Sequence variants of a nanobody against a phosphotransferase IIA domain

The target is the Ntr-type mannitol/fructose-specific IIA domain of a Burkholderiales phosphotransferase system: MNRVASILSPERIRIDLAVSAKNQVFDDAARLFVPNDGMEPTRVVASLAARESLGSTGLGQGVAIPHARVKGLRQAIAAFIRLCPPISFDAPDGKPVSEMLIVLVPEQATEDHLQMLAEAAEMFNDRRFRDHLRDQNDAAGVYRAFADWPMIAA

The starting binder is a 121-residue nanobody: QWQLVESGGGLVQAGGSLRLSCTASGFTGRKVIMGWYRQTAGNEREWVAFIDSRGNASYADSVEGRFTISRDNAKNTVYLQMNSLKPEDTAVYYCAALDLKREEVDFTLYWGQGTPVTVSS

Backbone model:
């Protein structure tokens, strides 16, 4: 099982979410993390917004990886959101974002957390993965797409 | 201070070839992904090709089979071999690098200033 799949679960996957701006996305994302110990929704929103203010976490091609260090968090954790419709995200290619993996890491981050972010970026850079992900119509399918990566290179 | 320096652009006849290169310097992090976008006048930037640090490449449909991306991790350099060029490939080509900063557990996508490529019919 890859590093990204190890910090994601179907309960933190939402598809067809309708919002109109970044700040609304972060509010909804924070709710996906609320059941976890030490996770205050306002702290999560503030951390994601603070990181995003330093520069967009969009990668182009309709995907983004919003991420932040969160004080009080004990283990890295992720959520996935698909938006319908896509929103403006200041992505480098000027295209709106429809899919995002949101990654929260502890304040004292480790090399393993760096590898989680690197892996997420490599997944979203893979056009075959992006296409496969977009074909999934429920949380279980989305989770399996992440868990099955990397696919065998041609 | 970081830089992404492109080179290799120019004027070429349709059916010809060009090789672009881009060298990253002054970064303190790991270049997870390097690659290329292009932009024609009045249009949004278009993704062309990316390559990760392990050498796995991906291409836009419009260039697959004609363009080849490669990288030299020791030199922090990415190359784009462009073959069978068409007038539609005329654009400013921008180097891009996704730099992962170890101390901050953070990454940012950086851009070069661009190198123009003109393909004459």
């Amino acid at each position: 099982m890859n590093r990204v799949a190890s910090i994601l679960s179907p309960e933190r996957i939402r598809i067809d979410l309708a919002v109109s701006a970044k700040n609304q996305v972060f509010d909804d994302a924070a709710r996906l993390f609320v059941p976890n110990d030490g996770m205050e929704p306002t702290r999560v929103v503030a951390s994601l917004a603070a990181r995003e203010s330093l520069g967009s976490t969009g990668l182009g091609q309709g995907v983004a990886i919003p991420h932040a260090r969160v004080k009080g968090l004990r283990q890295a954790i992720a959520a996935f959101i698909r938006l319908c419709p896509p929103i403006s995200f200041d992505a480098p290619d000027g295209k709106p974002v429809s899919e995002m993996l949101i990654v929260l890491v502890p304040e004292q981050a480790t090399e393993d957390h760096l590898q989680m972010l690197a892996e997420a970026a490599e997944m979203f850079n893979d056009r075959r993965f992006r296409d496969h992900l977009r074909d999934q119509n429920d949380a279980a399918g989305v989770y399996r797409a992440f868990a099955d990566w990397p696919m065998i290179a041609a | 201070q970081w830089q992404l320096v492109e080179s290799g652009g120019g004027l070429v006849q349709a059916g010809g070839s060009l090789r672009l290169s881009c060298t990253a310097s002054g970064f303190t992090g790991r270049k997870v992904i390097m690659g290329w976008y292009r932009q024609t006048a009045g249009n949004e930037r278009e993704w062309v090709a990316f390559i990760d640090s392990r050498g796995n490449a991906s291409y836009a449909d419009s260039v697959e089979g004609r363009f080849t991306i490669s990288r030299d991790n020791a030199k922090n350099t990415v190359y784009l071999q462009m073959n069978s060029l068409k007038p539609e490939d005329t654009a400013v080509y921008y180097c891009a690098a996704l730099d992962l900063k170890r101390e901050e557990v953070d990454f940012t996508l950086y851009w070069g200033q661009g190198t123009p490529v003109t393909v004459s019919s």

The site includes a nonpolar helical face of the target (Leu114, Leu117, Ala118, Ala121) bordered by Glu111, Glu122, Asn125 and Arg127. It extends over target Arg51, the strand residues Ile65, His67 and Arg69, and loops around Leu59 and Pro92. Numbering is sequential along each chain, with no antibody scheme.

All structures and binding effects here come from computed models of the complex, not from measurements. Each mutant is made from the parent sequence, meaning the best binder so far, and only an improvement is carried forward.

The first mutant is F50L+S58R, in CDR2. Binder Phe50 grazes target Asn125, and binder Ser58 hydrogen bonds to that residue's backbone. My read of the prediction is a probable loss in affinity. The mutant has no reliable pose, so neither mutation can be singled out.

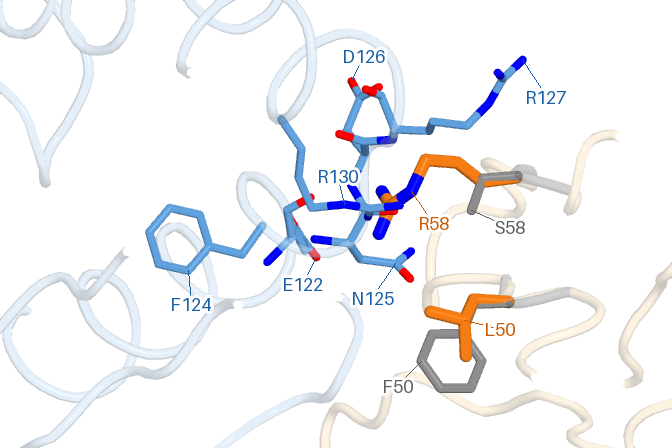
F50L+S58R overlaid on the parent's pose, with old side chains gray, new ones orange, and target Glu122, Phe124, Asn125, Asp126, Arg127 and Arg130 blue. Each close-up shows one of several predicted models, with close polar atoms joined by dashes; the discussion ignores those that don't recur across predictions.

V32M changes a CDR1 valine that rests against target Ala118 and Glu122. Swap in methionine and the predicted binding ends up weaker. The model cannot place this binder with confidence; perhaps a long side chain lacks room against the helix.

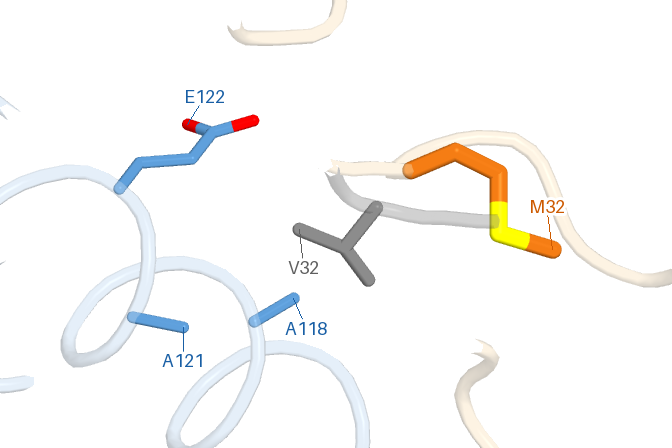
V32M with target Ala118, Ala121 and Glu122.

V32W puts an aromatic side chain at the same contact. The likely effect, as modelled, is weaker binding. Again no dependable pose emerges, which would fit limited space.

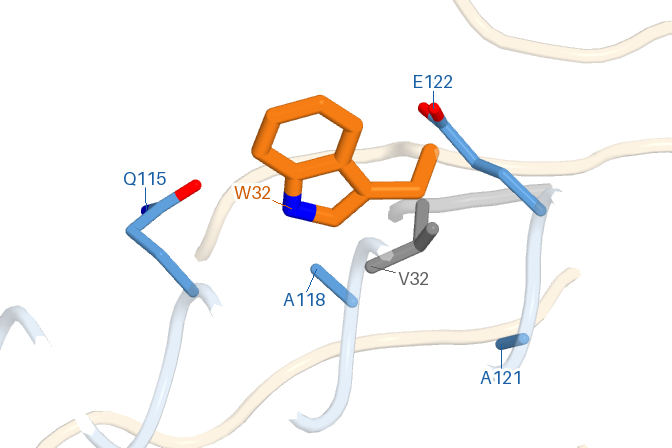
V32W with target Gln115, Ala118, Ala121 and Glu122.

V105E alters a CDR3 valine lying against target Ala109, His113 and Leu117. The prediction reads as a loss in affinity. The new contacts are uncertain, but burying a carboxylate on this largely nonpolar patch is plausibly costly.

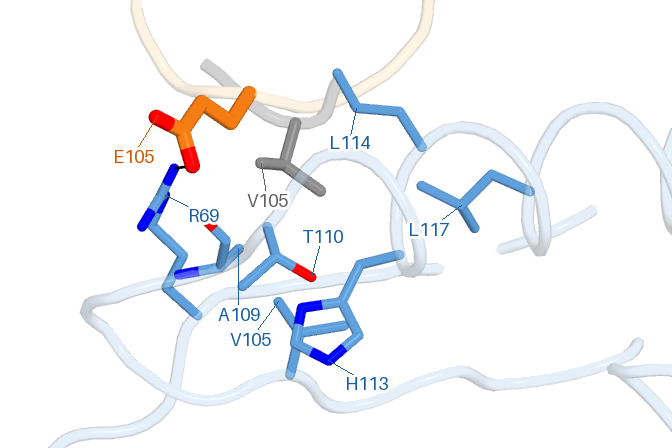
V105E with target residues including Ala109, His113 and Leu117.

S58T adds a methyl group to the serine that bonds to the backbone of target Asn125. With threonine in place, the nanobody is predicted to bind much like the parent sequence. Threonine only brushes target Asn125, Arg127 and Arg130, but a new hydrogen bond from the binder's Tyr59 backbone to target Arg127 may compensate.

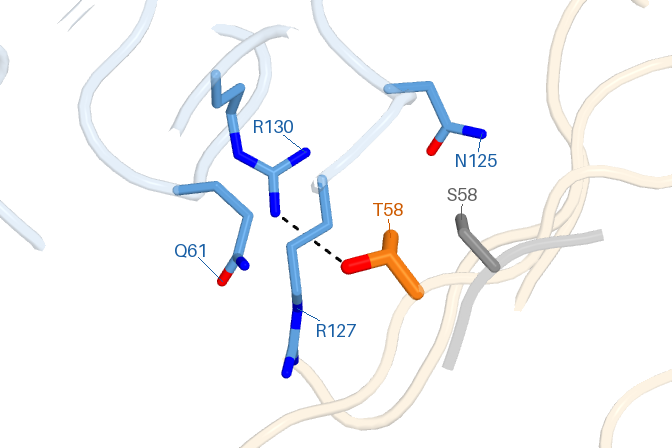
S58T with target Gln61, Asn125, Arg127 and Arg130.

F107L replaces a CDR3 phenylalanine whose ring contacts target Ile65, His67 and Leu117 and whose backbone bonds to target Arg51. The expected effect is much stronger binding, and this mutant becomes the parent sequence. Leucine keeps the Arg51 and Leu117 contacts and adds a backbone hydrogen bond to target His67, although binder Glu103 loses its backbone bond to target Arg69. The smaller side chain probably lets the loop settle against the target strand.

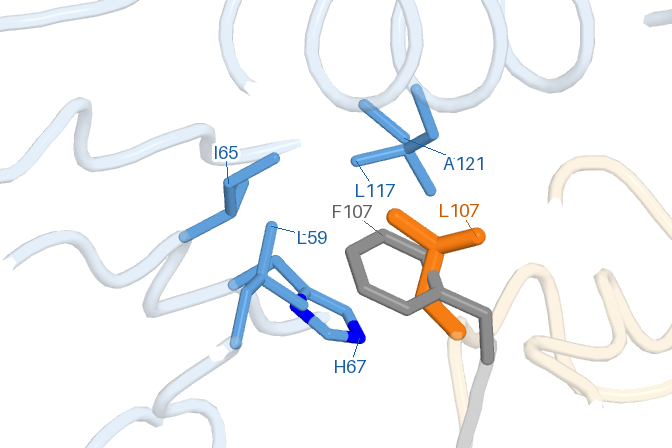
F107L with target Leu59, Ile65, His67, Leu117 and Ala121.

E103Y changes that CDR3 glutamate, which now only skims target Arg69. My read of the model is a large loss in affinity. Tyrosine makes no more contact, while binder Asp106 loses its hydrogen bond to target His67 and binder Leu107 leaves target Leu117. The damage seems to travel through the loop.

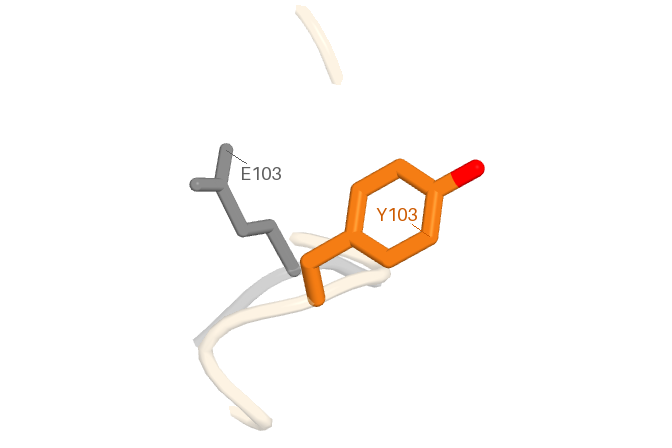
E103Y, with no target residue close enough to draw.

E103L tries an aliphatic side chain at the same marginal contact. Swap it in and the computed result is a weaker binder. Leucine also just skims target Arg69, the same neighboring contacts disappear, and binder Asp106 stops packing against target Arg51. Glutamate may help hold the shape of CDR3 or complement the nearby positive charge.

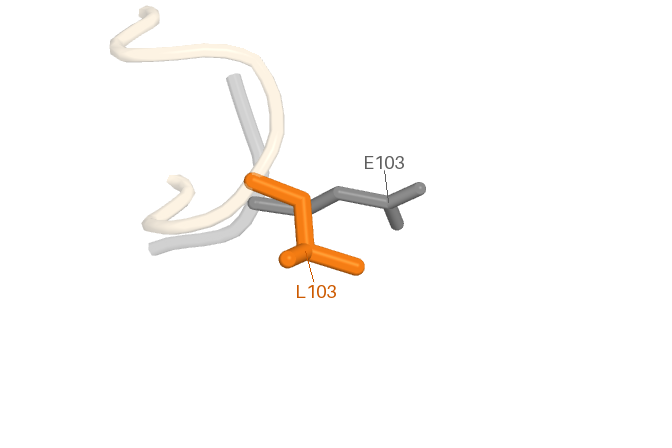
E103L, with no target residue within drawing range.

L107Y replaces the leucine that touches target Leu117 and bonds through its backbone to target Arg51 and His67. The predicted effect is far weaker binding. Tyrosine hydrogen bonds to the backbones of target Thr57 and Ile65 and packs broadly, but the backbone bond to His67 is gone. Binder Val32, Tyr37 and Arg54 also lose contacts with target Ala118, Leu59 and Glu122, respectively. A ring here may shift the whole binder, so a well-connected side chain can still make a poorer interface.

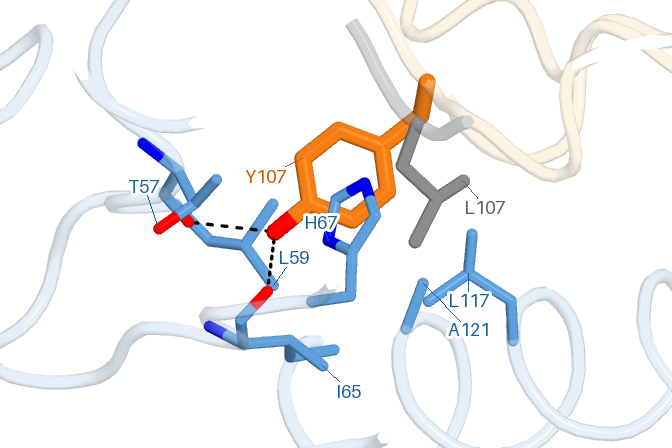
L107Y with target Thr57, Leu59, Ile65, His67, Leu117 and Ala121.

V32I slightly enlarges the valine resting on target Ala118. The prediction suggests no real difference in affinity. Isoleucine keeps that contact, though the binder's Asp106 bond to target His67 and Leu107 packing on target Leu117 drop out. Compact, beta-branched residues appear to fit where methionine and tryptophan do not.

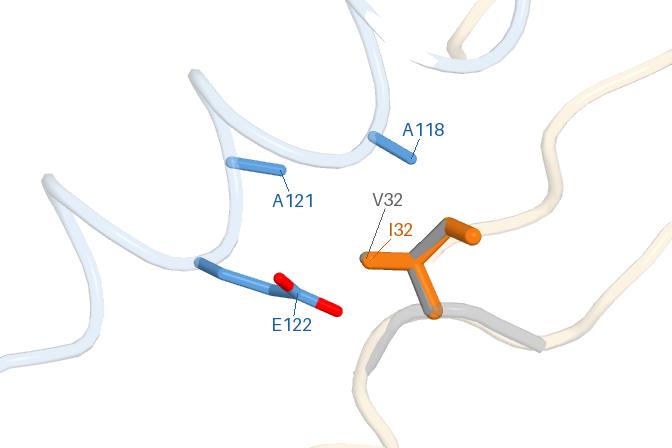
V32I with target Ala118, Ala121 and Glu122.

R30L removes a CDR1 arginine that hydrogen bonds to target Gln115. With leucine there, modelled binding ends up weaker. Leucine finds no lasting partner, and new packing by binder Asp52 on target Glu122, and between the Val105 residues of the two chains, apparently cannot replace the polar contact.

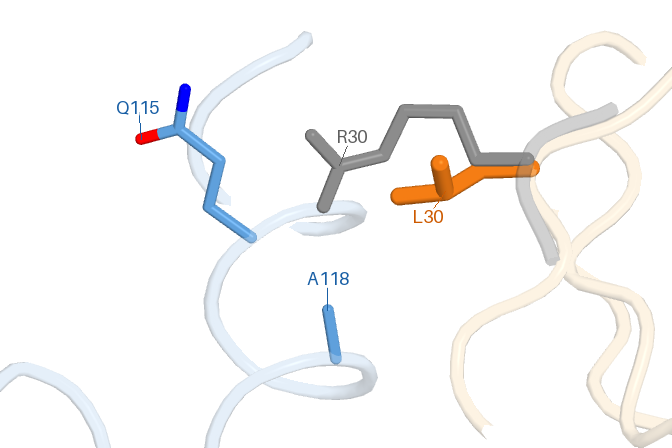
R30L with target Gln115 and Ala118.

I33L+L109N changes two loops. Binder Ile33 in CDR1 contacts target Ala121 and Asn125, and binder Leu109 in CDR3 contacts target Pro92. Binding is expected to get stronger, and both mutations enter the parent sequence. Leu33 keeps the Asn125 contact, while Asn109 hydrogen bonds to the backbone of target Gly58. Binder Asp52, Ser58 and Glu103 gain contacts with target Glu122, Asn125 and Arg69, respectively. Either mutation, or both, could be responsible.

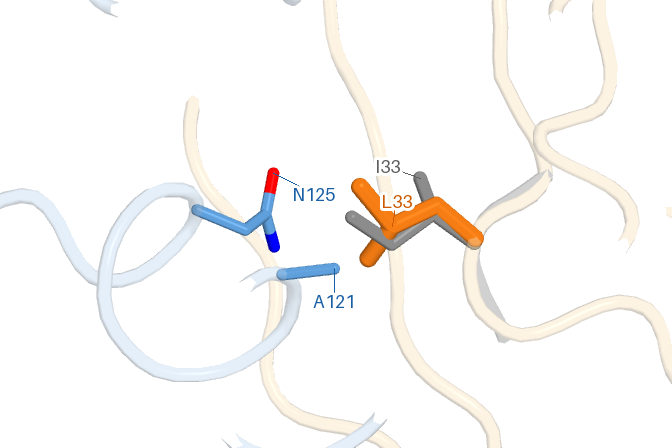
I33L, from the double mutant, with target Ala121 and Asn125.

K101D reverses the charge of a CDR3 lysine that lightly touches target Leu114. I read the prediction as a large loss in affinity. Aspartate touches just as lightly, but the hydrogen bonds from binder Arg30 to target Gln115 and from binder Asn109 to target Gly58 vanish. Another negative charge may distort an already acidic loop.

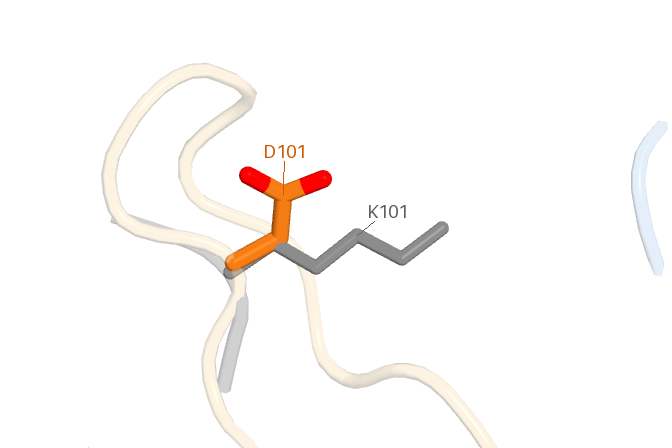
K101D, with no target residue near enough to show.

N109Q lengthens the amide that bonds to the backbone of target Gly58. Swap in glutamine and predicted binding stays about level with the parent sequence. Glutamine merely grazes target Leu59 and Pro92, which suggests that the Gly58 bond is dispensable.

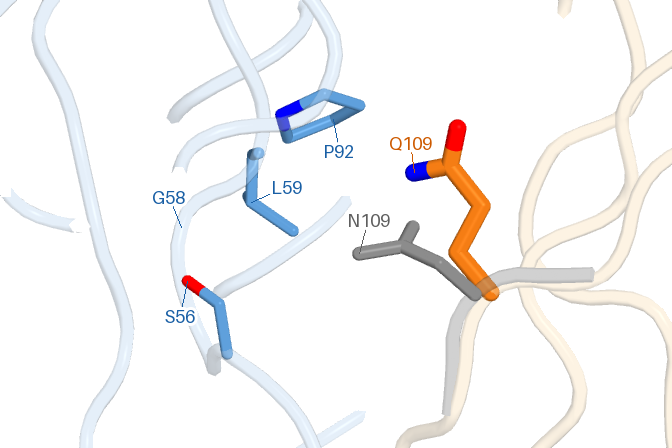
N109Q with target Ser56, Gly58, Leu59 and Pro92.

R54K changes a CDR2 arginine with no stable target contact in the current parent sequence. The computed binding is neither stronger nor weaker. Lysine forms a salt bridge with target Glu122 and touches target Ile152, but ordering a flexible side chain may offset the gain.

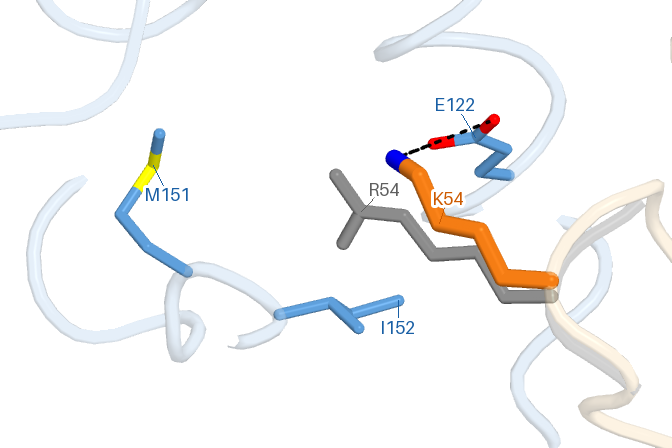
R54K with target Glu122, Met151 and Ile152.

N109D turns the asparagine bonded to target Gly58 into an acid. The model points to a probable loss in affinity. Aspartate only brushes target Pro92. Since glutamine gives up the same bond without penalty, the likelier problem is negative charge near the target's backbone carbonyls.

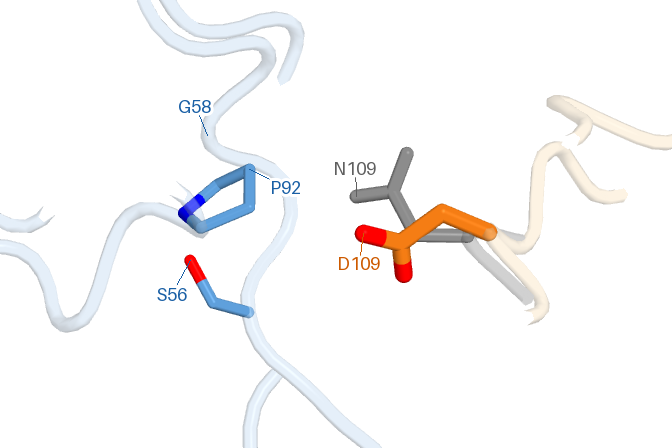
N109D with target Ser56, Gly58 and Pro92.

K31L replaces a CDR1 lysine that has no consistent target contact. With leucine in its place, the nanobody is predicted to bind more strongly, and the mutation is kept. Leucine has no steady partner either, but binder Arg30 gains a salt bridge with target Glu122, and binder Leu107 packs against target His67. The effect looks indirect, and the contacts do not reveal how it arises.

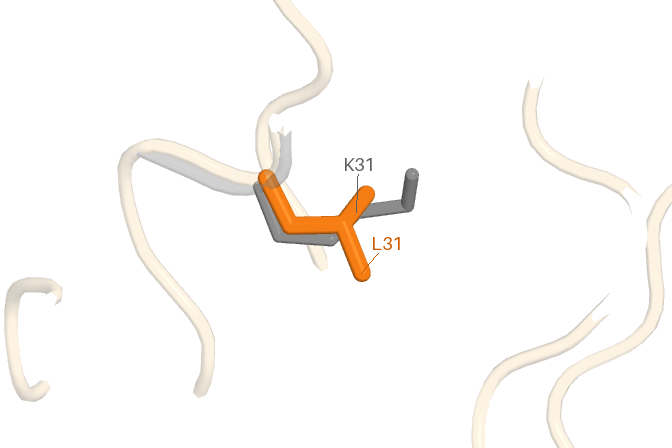
K31L, with no target residue close enough to appear.

The best design is K31L+I33L+F107L+L109N, which has a confidently modelled interface and is predicted to bind far better than the start: QWQLVESGGGLVQAGGSLRLSCTASGFTGRLVLMGWYRQTAGNEREWVAFIDSRGNASYADSVEGRFTISRDNAKNTVYLQMNSLKPEDTAVYYCAALDLKREEVDLTNYWGQGTPVTVSS

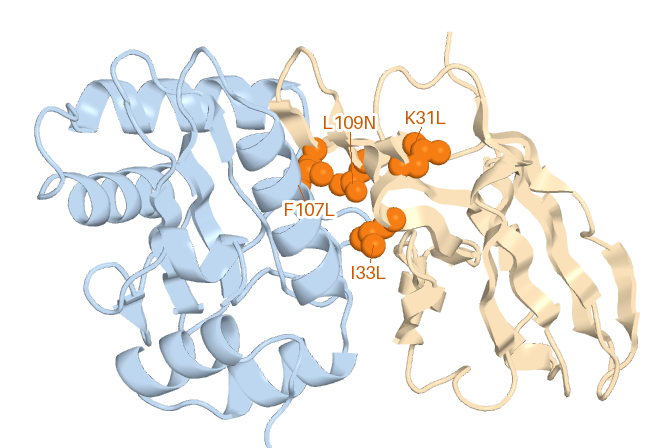
The final complex, with the target pale blue, the binder pale orange and side chains that differ from the start as orange spheres.

The predictions favor an interface centered on CDR3. Binder Leu100, Val105 and Leu107 cover the nonpolar patch around target Leu114 and Leu117, while binder Arg102 and Asp106 pair with target Glu111 and Arg51. Leucine at binder position 107 is clearly preferred to either aromatic residue tried. The framework contributes too, with Tyr37 and Trp111 against target Pro92, and Asp61 and Glu64 paired with target Arg127.

Elsewhere on the binder, the models favor arginine at 30, leucine at 31, a compact branched residue at 32, and leucine at 33 together with a neutral amide at 109. Conservative changes at 54 and 58 make little difference. The predictions argue against bulk at 32, acids at 101, 105 or 109, and hydrophobic replacements for Glu103, a residue that seems to matter even when it hardly touches the target.